User: Which surface does this 82-residue minibinder cover on its target, a bacterial DUF4258 domain-containing protein?

Target: MALEIEQLRKLCTDKNIKWSRHALKRLRERHISMDDFEKCIMCGEIIRQYPDDRPTPSCLILGWIRPGTALHDVVGSDGEFLYAITAYYPDKNEWESDMKTRKER

Starting binder: MLSRRLRRLRRLFFRWARRNRRRVRNPSARVFPTSDGRTLLLVLTFRTAAGIVEVATNPDPFYVFDDDDFIDYLEFALEFAQ

Co-folded model of the target and the binder:
């Protein structure tokens, strides 16, 4: 089942986010704040859908959290919670300048 | 290419399972087409104290270059099952 950005935004504003221990560790290592993770969802767009992913459907969200700063969030949802799986700053060597089109190898 | 990435993800999964023998037993990996038939789905199964866990993920550019993102997904699935 494909995820919808407005549903994910509602889960954020309702404080229904589940932060795994590994997700928090990874965000810390990458210097990504919880606030920036949420900002990415609130201002961003889903650029990849993984409706067949288990245990829940997942997606990749692109958000420009500051001028010139893109963030990629990987999230899952069962409709009840938003699961923070991971996040990273997209590598300019792997993504075109729009940060949503993969460069060919 | 997709096959090279699938082989890498399979290696990472079995290595992760070996390192986590306490939590993870009987690891298995299979490949299926996605429901829309456009690409492939990597389906991983293993046994835990909470039962059998099934993880399905799309290997096509899910995690650009960081093996840690794939490990994060496996750990998410373990936490979800508990």
């Amino acid at each position: 089942m494909a995820l919808e950005i407005e549903q994910l935004r509602k889960l954020c504003t309702d404080k229904n986010i589940k932060w795994s221990r590994h997700a928090l560790k990874r965000l810390r290592e990458r210097h990504i704040s919880m606030d920036d993770f949420e900002k990415c969802i609130m201002c961003g767009e889903i650029i990849r859908q993984y409706p067949d992913d288990r245990p829940t459907p997942s997606c990749l969200i692109l958000g420009w959290i500051r001028p010139g700063t893109a963030l990629h969030d990987v999230v899952g949802s069962d409709g009840e919670f938003l699961y923070a799986i991971t996040a990273y700053y997209p590598d300019k060597n792997e993504w075109e300048s729009d940060m949503k089109t993969r460069k060919e190898r | 290419m997709l096959s090279r990435r699938l082989r890498r993800l399979r290696r990472l999964f079995f290595r992760w399972a070996r390192r986590n023998r306490r939590r993870v037993r009987n690891p298995s990996a299979r490949v299926f087409p996605t429901s829309d038939g456009r690409t492939l789905l990597l389906v991983l199964t293993f046994r835990t104290a909470a039962g059998i866990v099934e993880v399905a993920t799309n290997p096509d550019p899910f995690y650009v270059f960081d093996d840690d993102d794939f490990i994060d997904y496996l750990e998410f699935a373990l936490e979800f099952a508990q």

Model: It covers an arginine-rich helix, neighboring strands with exposed hydrophobic side chains, and a charged loop. All structures and binding outcomes here come from computation, with none measured experimentally. Each candidate is compared with the template, the best design so far.

User: What does P61H+F80L do to the binder?

Model: It is predicted to be neutral, so the template stays. Binder H61 rests on target Y50 and hydrogen-bonds to target D53 and S58. The smaller L80 keeps phenylalanine's contacts with target P55 and Y83 but loses T56.

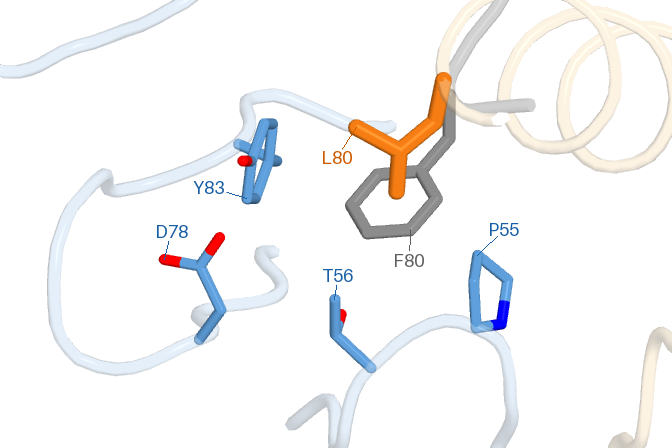
F80L is shown near target P55, T56 and Y83, with the old side chain gray, the new one orange and target residues blue. The close-ups each come from a single predicted structure, whose polar contacts are dashed; some don't hold up in repeat predictions, and the text doesn't count them.

User: And D72L+F80D?

Model: This pair is expected to reduce affinity and is dropped. Leucine gives up a salt bridge to target R26 and a hydrogen bond to T86, lying against H22 instead. Binder D80 hardly reaches target P55 and Y83. A carboxylate probably suits that nonpolar patch poorly, though neither mutation is isolated.

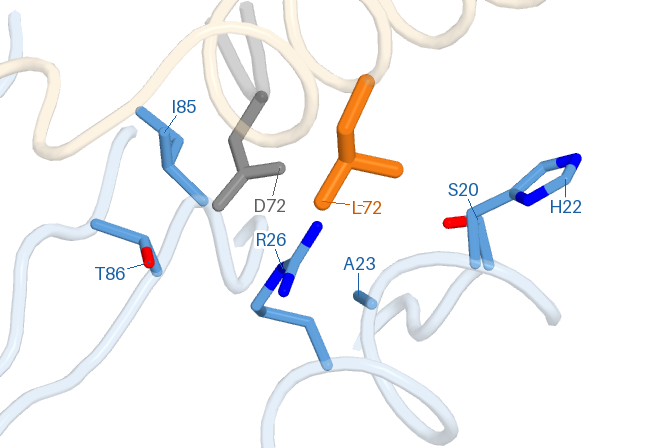
D72L is shown with target H22, R26 and T86.

User: What about S35Y+E75S?

Model: It is predicted to be deleterious. Binder loop residue 35 keeps its backbone hydrogen bond to target D52 but loses the side-chain one, while S75 adds a hydrogen bond to target H22. The lost bond may be the cost, but the pair leaves that open.

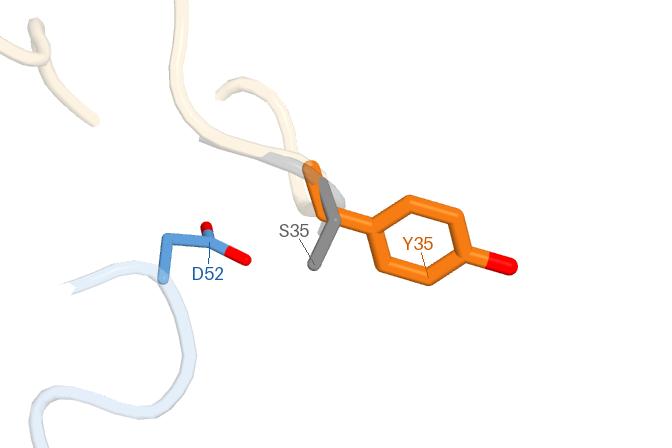
S35Y is shown beside target D52.

User: How does F65S fare?

Model: It is predicted to be beneficial and becomes the template. Phenylalanine lies against target E94, whereas serine only grazes target Y88, and the backbone of binder F62 gains a hydrogen bond to Y88. Removing the ring may let this loop settle more comfortably.

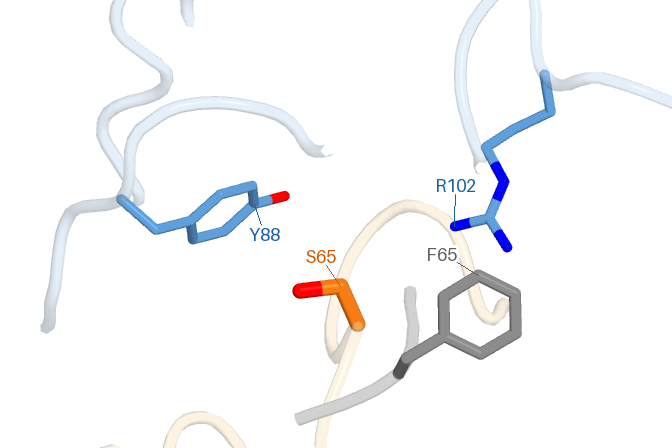
F65S is shown near target Y88 and R102, with the old binder overlaid on the new pose.

User: What happens with A56E?

Model: Affinity is expected to fall sharply, so alanine stays. In the binder's third strand, glutamate keeps the backbone pairing with target R54 and adds a salt bridge to it, but binder E54 stops packing against that arginine. Two nearby glutamates may crowd or repel each other.

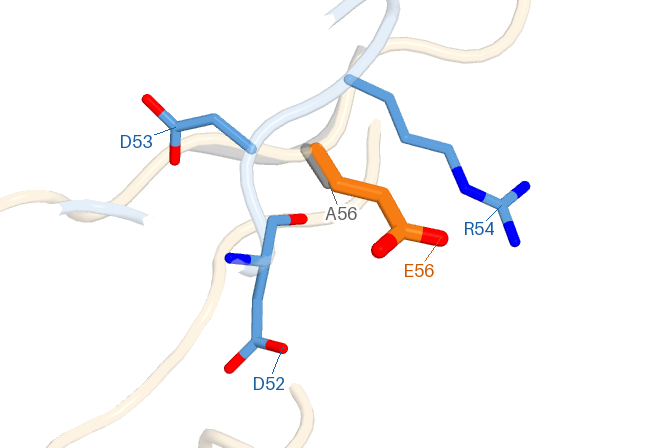
A56E is shown with target D52, D53 and R54.

User: And E75Y?

Model: The prediction is neutral, leaving the template unchanged. From the binder's second helix, both side chains lean on target H22, and the ring adds no new partner.

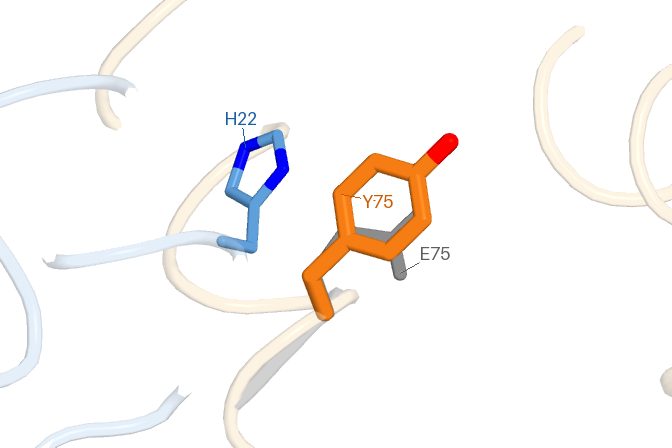
E75Y is shown beside target H22.

User: What does E79S do?

Model: Affinity is expected to stay about the same. Serine loses the hydrogen bond to target R21's backbone and most contact with S20, and binder D66 loses its salt bridge to target R30. These contacts appear dispensable.

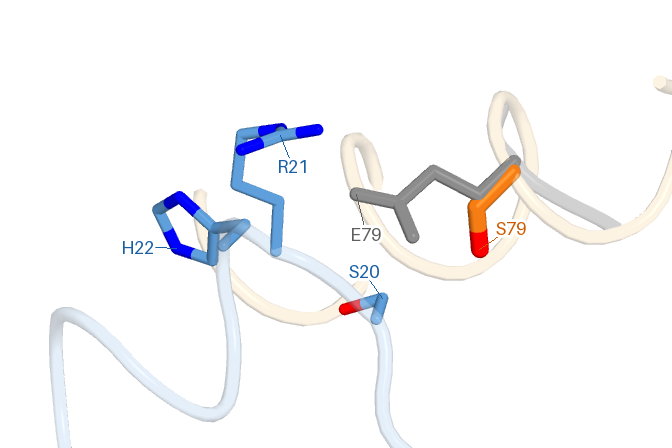
E79S is shown with target S20, R21 and H22.

User: And V55Y+E79Q?

Model: This candidate is predicted to be deleterious. Strand residue 55 remains peripheral, and Q79 only brushes target S20 and R21. Binder D72 and A77 disengage from target T86 and P55 respectively, although D60 gains a salt bridge to target R48. Since serine is tolerated at 79, the bulky tyrosine is a plausible but unproven cause.

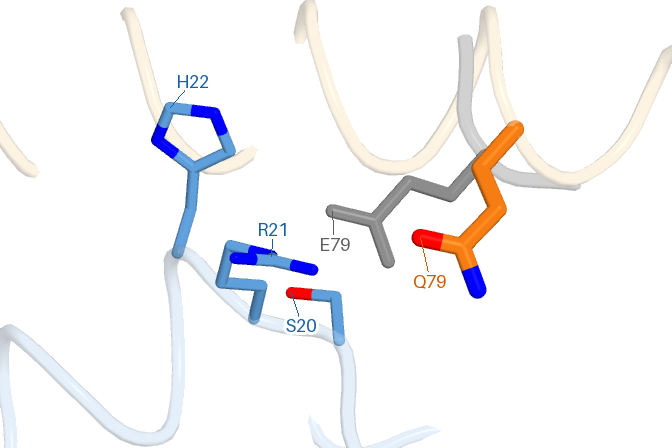
E79Q is shown near target S20, R21 and H22.

User: What about T57V+D69P?

Model: It is expected to enhance affinity greatly, and both mutations join the template. Strand residue 57 scarcely meets target D53 either way. Proline keeps contact with target Y88 while surrendering T86 and the R30 salt bridge. In the binder's intervening loop, D60 pairs with target R48 and P61 meets target V74, while F62 and D66 lose their bonds to target Y88 and R30.

Valine favors strands, and proline can suit a helix's first turn, so a better-organized backbone may explain the gain. Neither mutation can be credited alone.

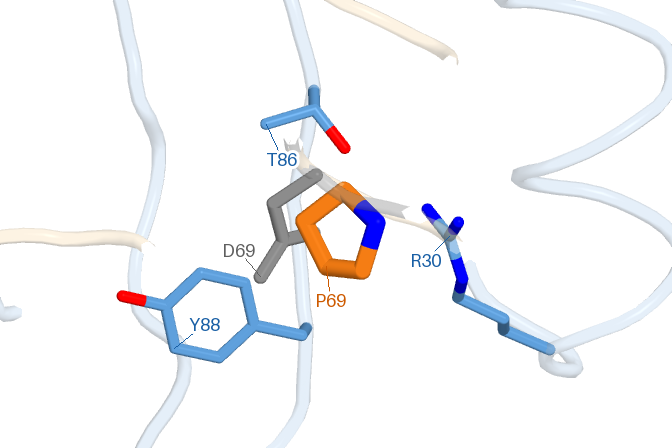
D69P is shown with target R30, T86 and Y88.

User: How does Y63P+F80L compare?

Model: It is predicted to be beneficial, and both are carried forward. Proline retains target Y88 but releases E94 and W95, while binder V64 and S65 gain hydrogen bonds to target E94 and D91 respectively. L80 again covers target P55 and Y83 without T56. Proline may steady a useful loop shape, though its effect is not separated from leucine's.

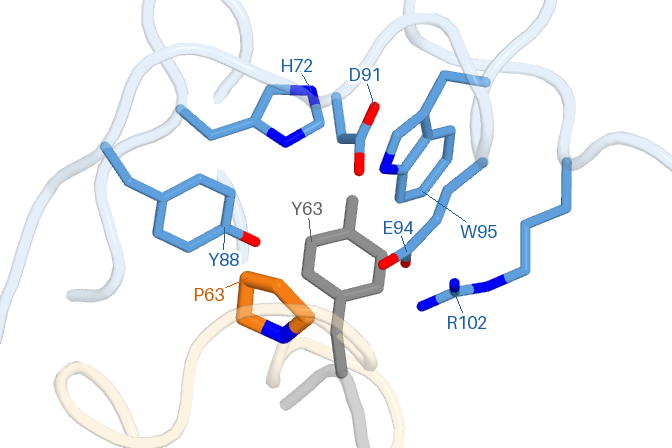
Y63P is shown among target Y88, D91, E94 and W95.

User: What does D68E change?

Model: It is predicted to be neutral and is not kept. The longer acid on the second helix preserves the salt bridge to target R26 but no longer packs against it.

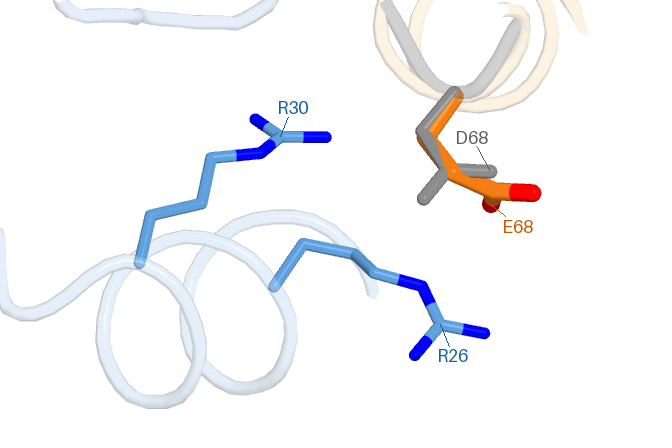
D68E is shown with target R26 and R30.

User: And D68S?

Model: Little change in affinity is expected. Serine trades the salt bridge with target R26 for a hydrogen bond to R30, suggesting that this position needs no charge.

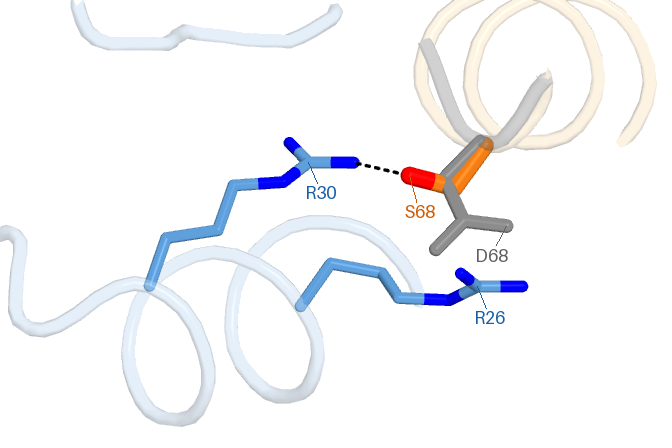
D68S is shown near target R26 and R30.

User: What about L41M+Y73R?

Model: The pair is predicted to be neutral, so the template stands. Methionine, on the second strand, touches target D52 as leucine does. Arginine maintains contact with target I85, presumably through its aliphatic stem, and hydrogen-bonds to target R54's backbone instead of D53. Binder F76 loses contact with target P55.

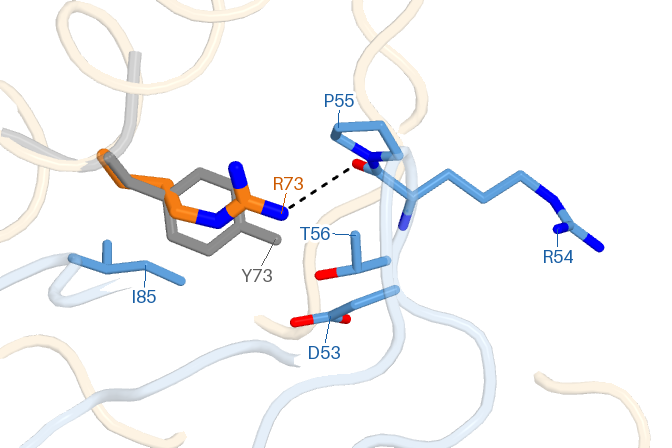
Y73R is shown with target D53, R54 and I85.

User: How does S35K+D72P fare?

Model: Predicted affinity holds about level, and neither is adopted. Lysine replaces serine's side-chain hydrogen bond to target D52 with packing. Proline abandons salt bridges to target R26 and R30 and hydrogen bonds to H22 and T86, sitting against S20, H22 and I85. New packing by binder A56, P61 and F62 may compensate.

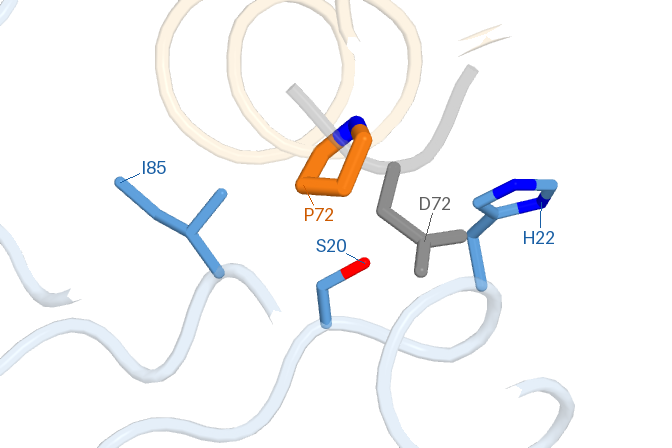
D72P is shown near target S20, H22 and I85, with the old binder overlaid on the new pose.

User: And D72S alone?

Model: It too is predicted to be neutral. Of aspartate's contacts, only the hydrogen bond to target H22 survives. Binder D66 picks up target R30 and binder D68 bonds to H22, so neighboring acids may fill in.

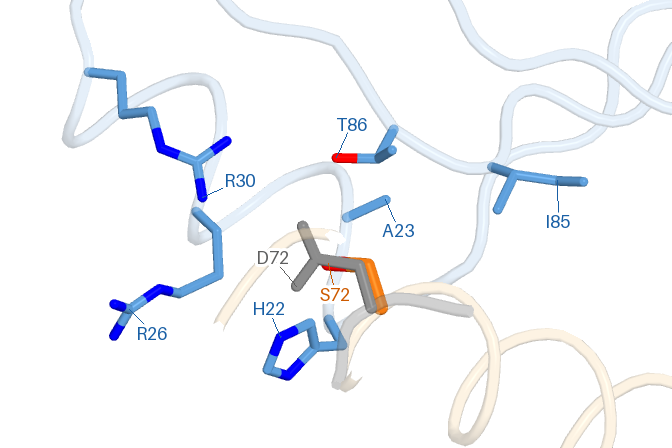
D72S is shown with target H22, R26, R30 and T86.

User: What does R5L do?

Model: No appreciable change in affinity is expected. Leucine, on the first helix, removes a positive charge near target R102 and just skims target R105. That apparent repulsion probably costs little.

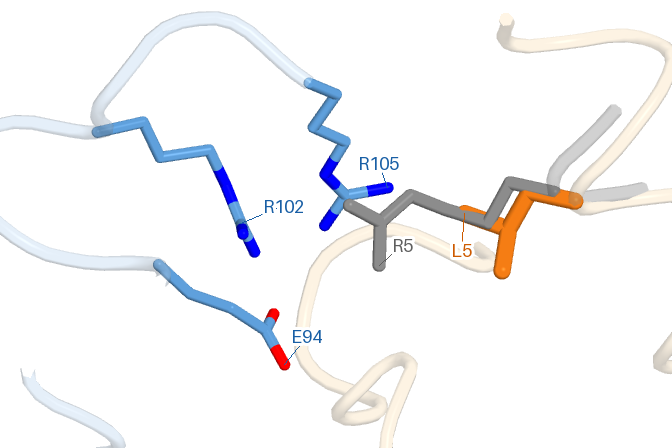
R5L is shown near target E94, R102 and R105.

User: And R5W?

Model: This is also predicted to be neutral, so arginine stays. Tryptophan lies against target R105, and the binder's loop gains backbone hydrogen bonds to target R105 and E94, while E79 loses one to target H22's backbone. The contacts do not explain why the additions bring no benefit.

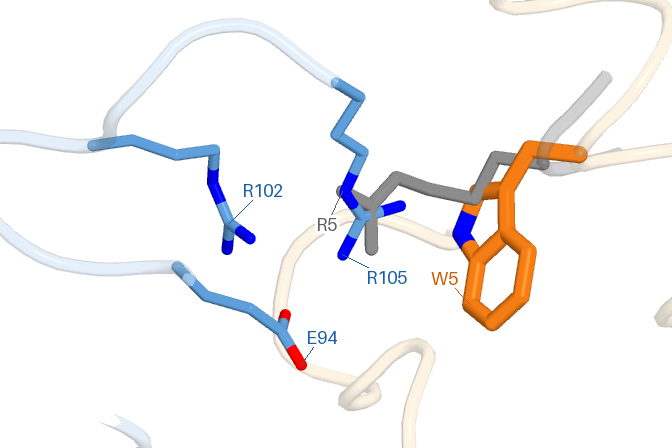
R5W is shown with target E94, R102 and R105.

User: Which candidate is best overall?

Model: The one carrying T57V+Y63P+F65S+D69P+F80L. It is expected to have far higher affinity than the starting binder, and its interface is modelled with confidence.

Its sequence: MLSRRLRRLRRLFFRWARRNRRRVRNPSARVFPTSDGRTLLLVLTFRTAAGIVEVAVNPDPFPVSDDDPFIDYLEFALELAQ

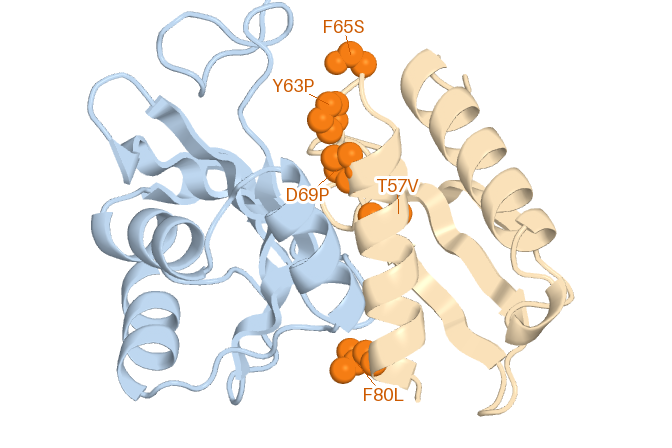
The whole complex is shown with the target pale blue, the binder pale orange and the mutated side chains as orange spheres.

User: What does this target want from a binder?

Model: The predictions favor a small residue at binder position 56, pairing its backbone with target R54, beside the salt bridge from binder E54. Along the second helix, they favor hydrophobic cover for target P55, Y83 and I85, supplied by F76 and either leucine or phenylalanine at 80.

The gains cluster in and around the loop joining that strand and helix: serine at 65, valine at 57 together with proline at 69, and proline at 63 together with L80. Both prolines rest on target Y88, while binder D60 pairs with target R48 and R102. The acids at binder 68, 72, 75 and 79 each tolerate an uncharged replacement individually.

The predictions argue most clearly against glutamate at 56. With less certainty, because each comes in a pair, they disfavor aspartate at 80 and tyrosine at 35 or 55. An added salt bridge or extra contact does not by itself imply higher predicted affinity.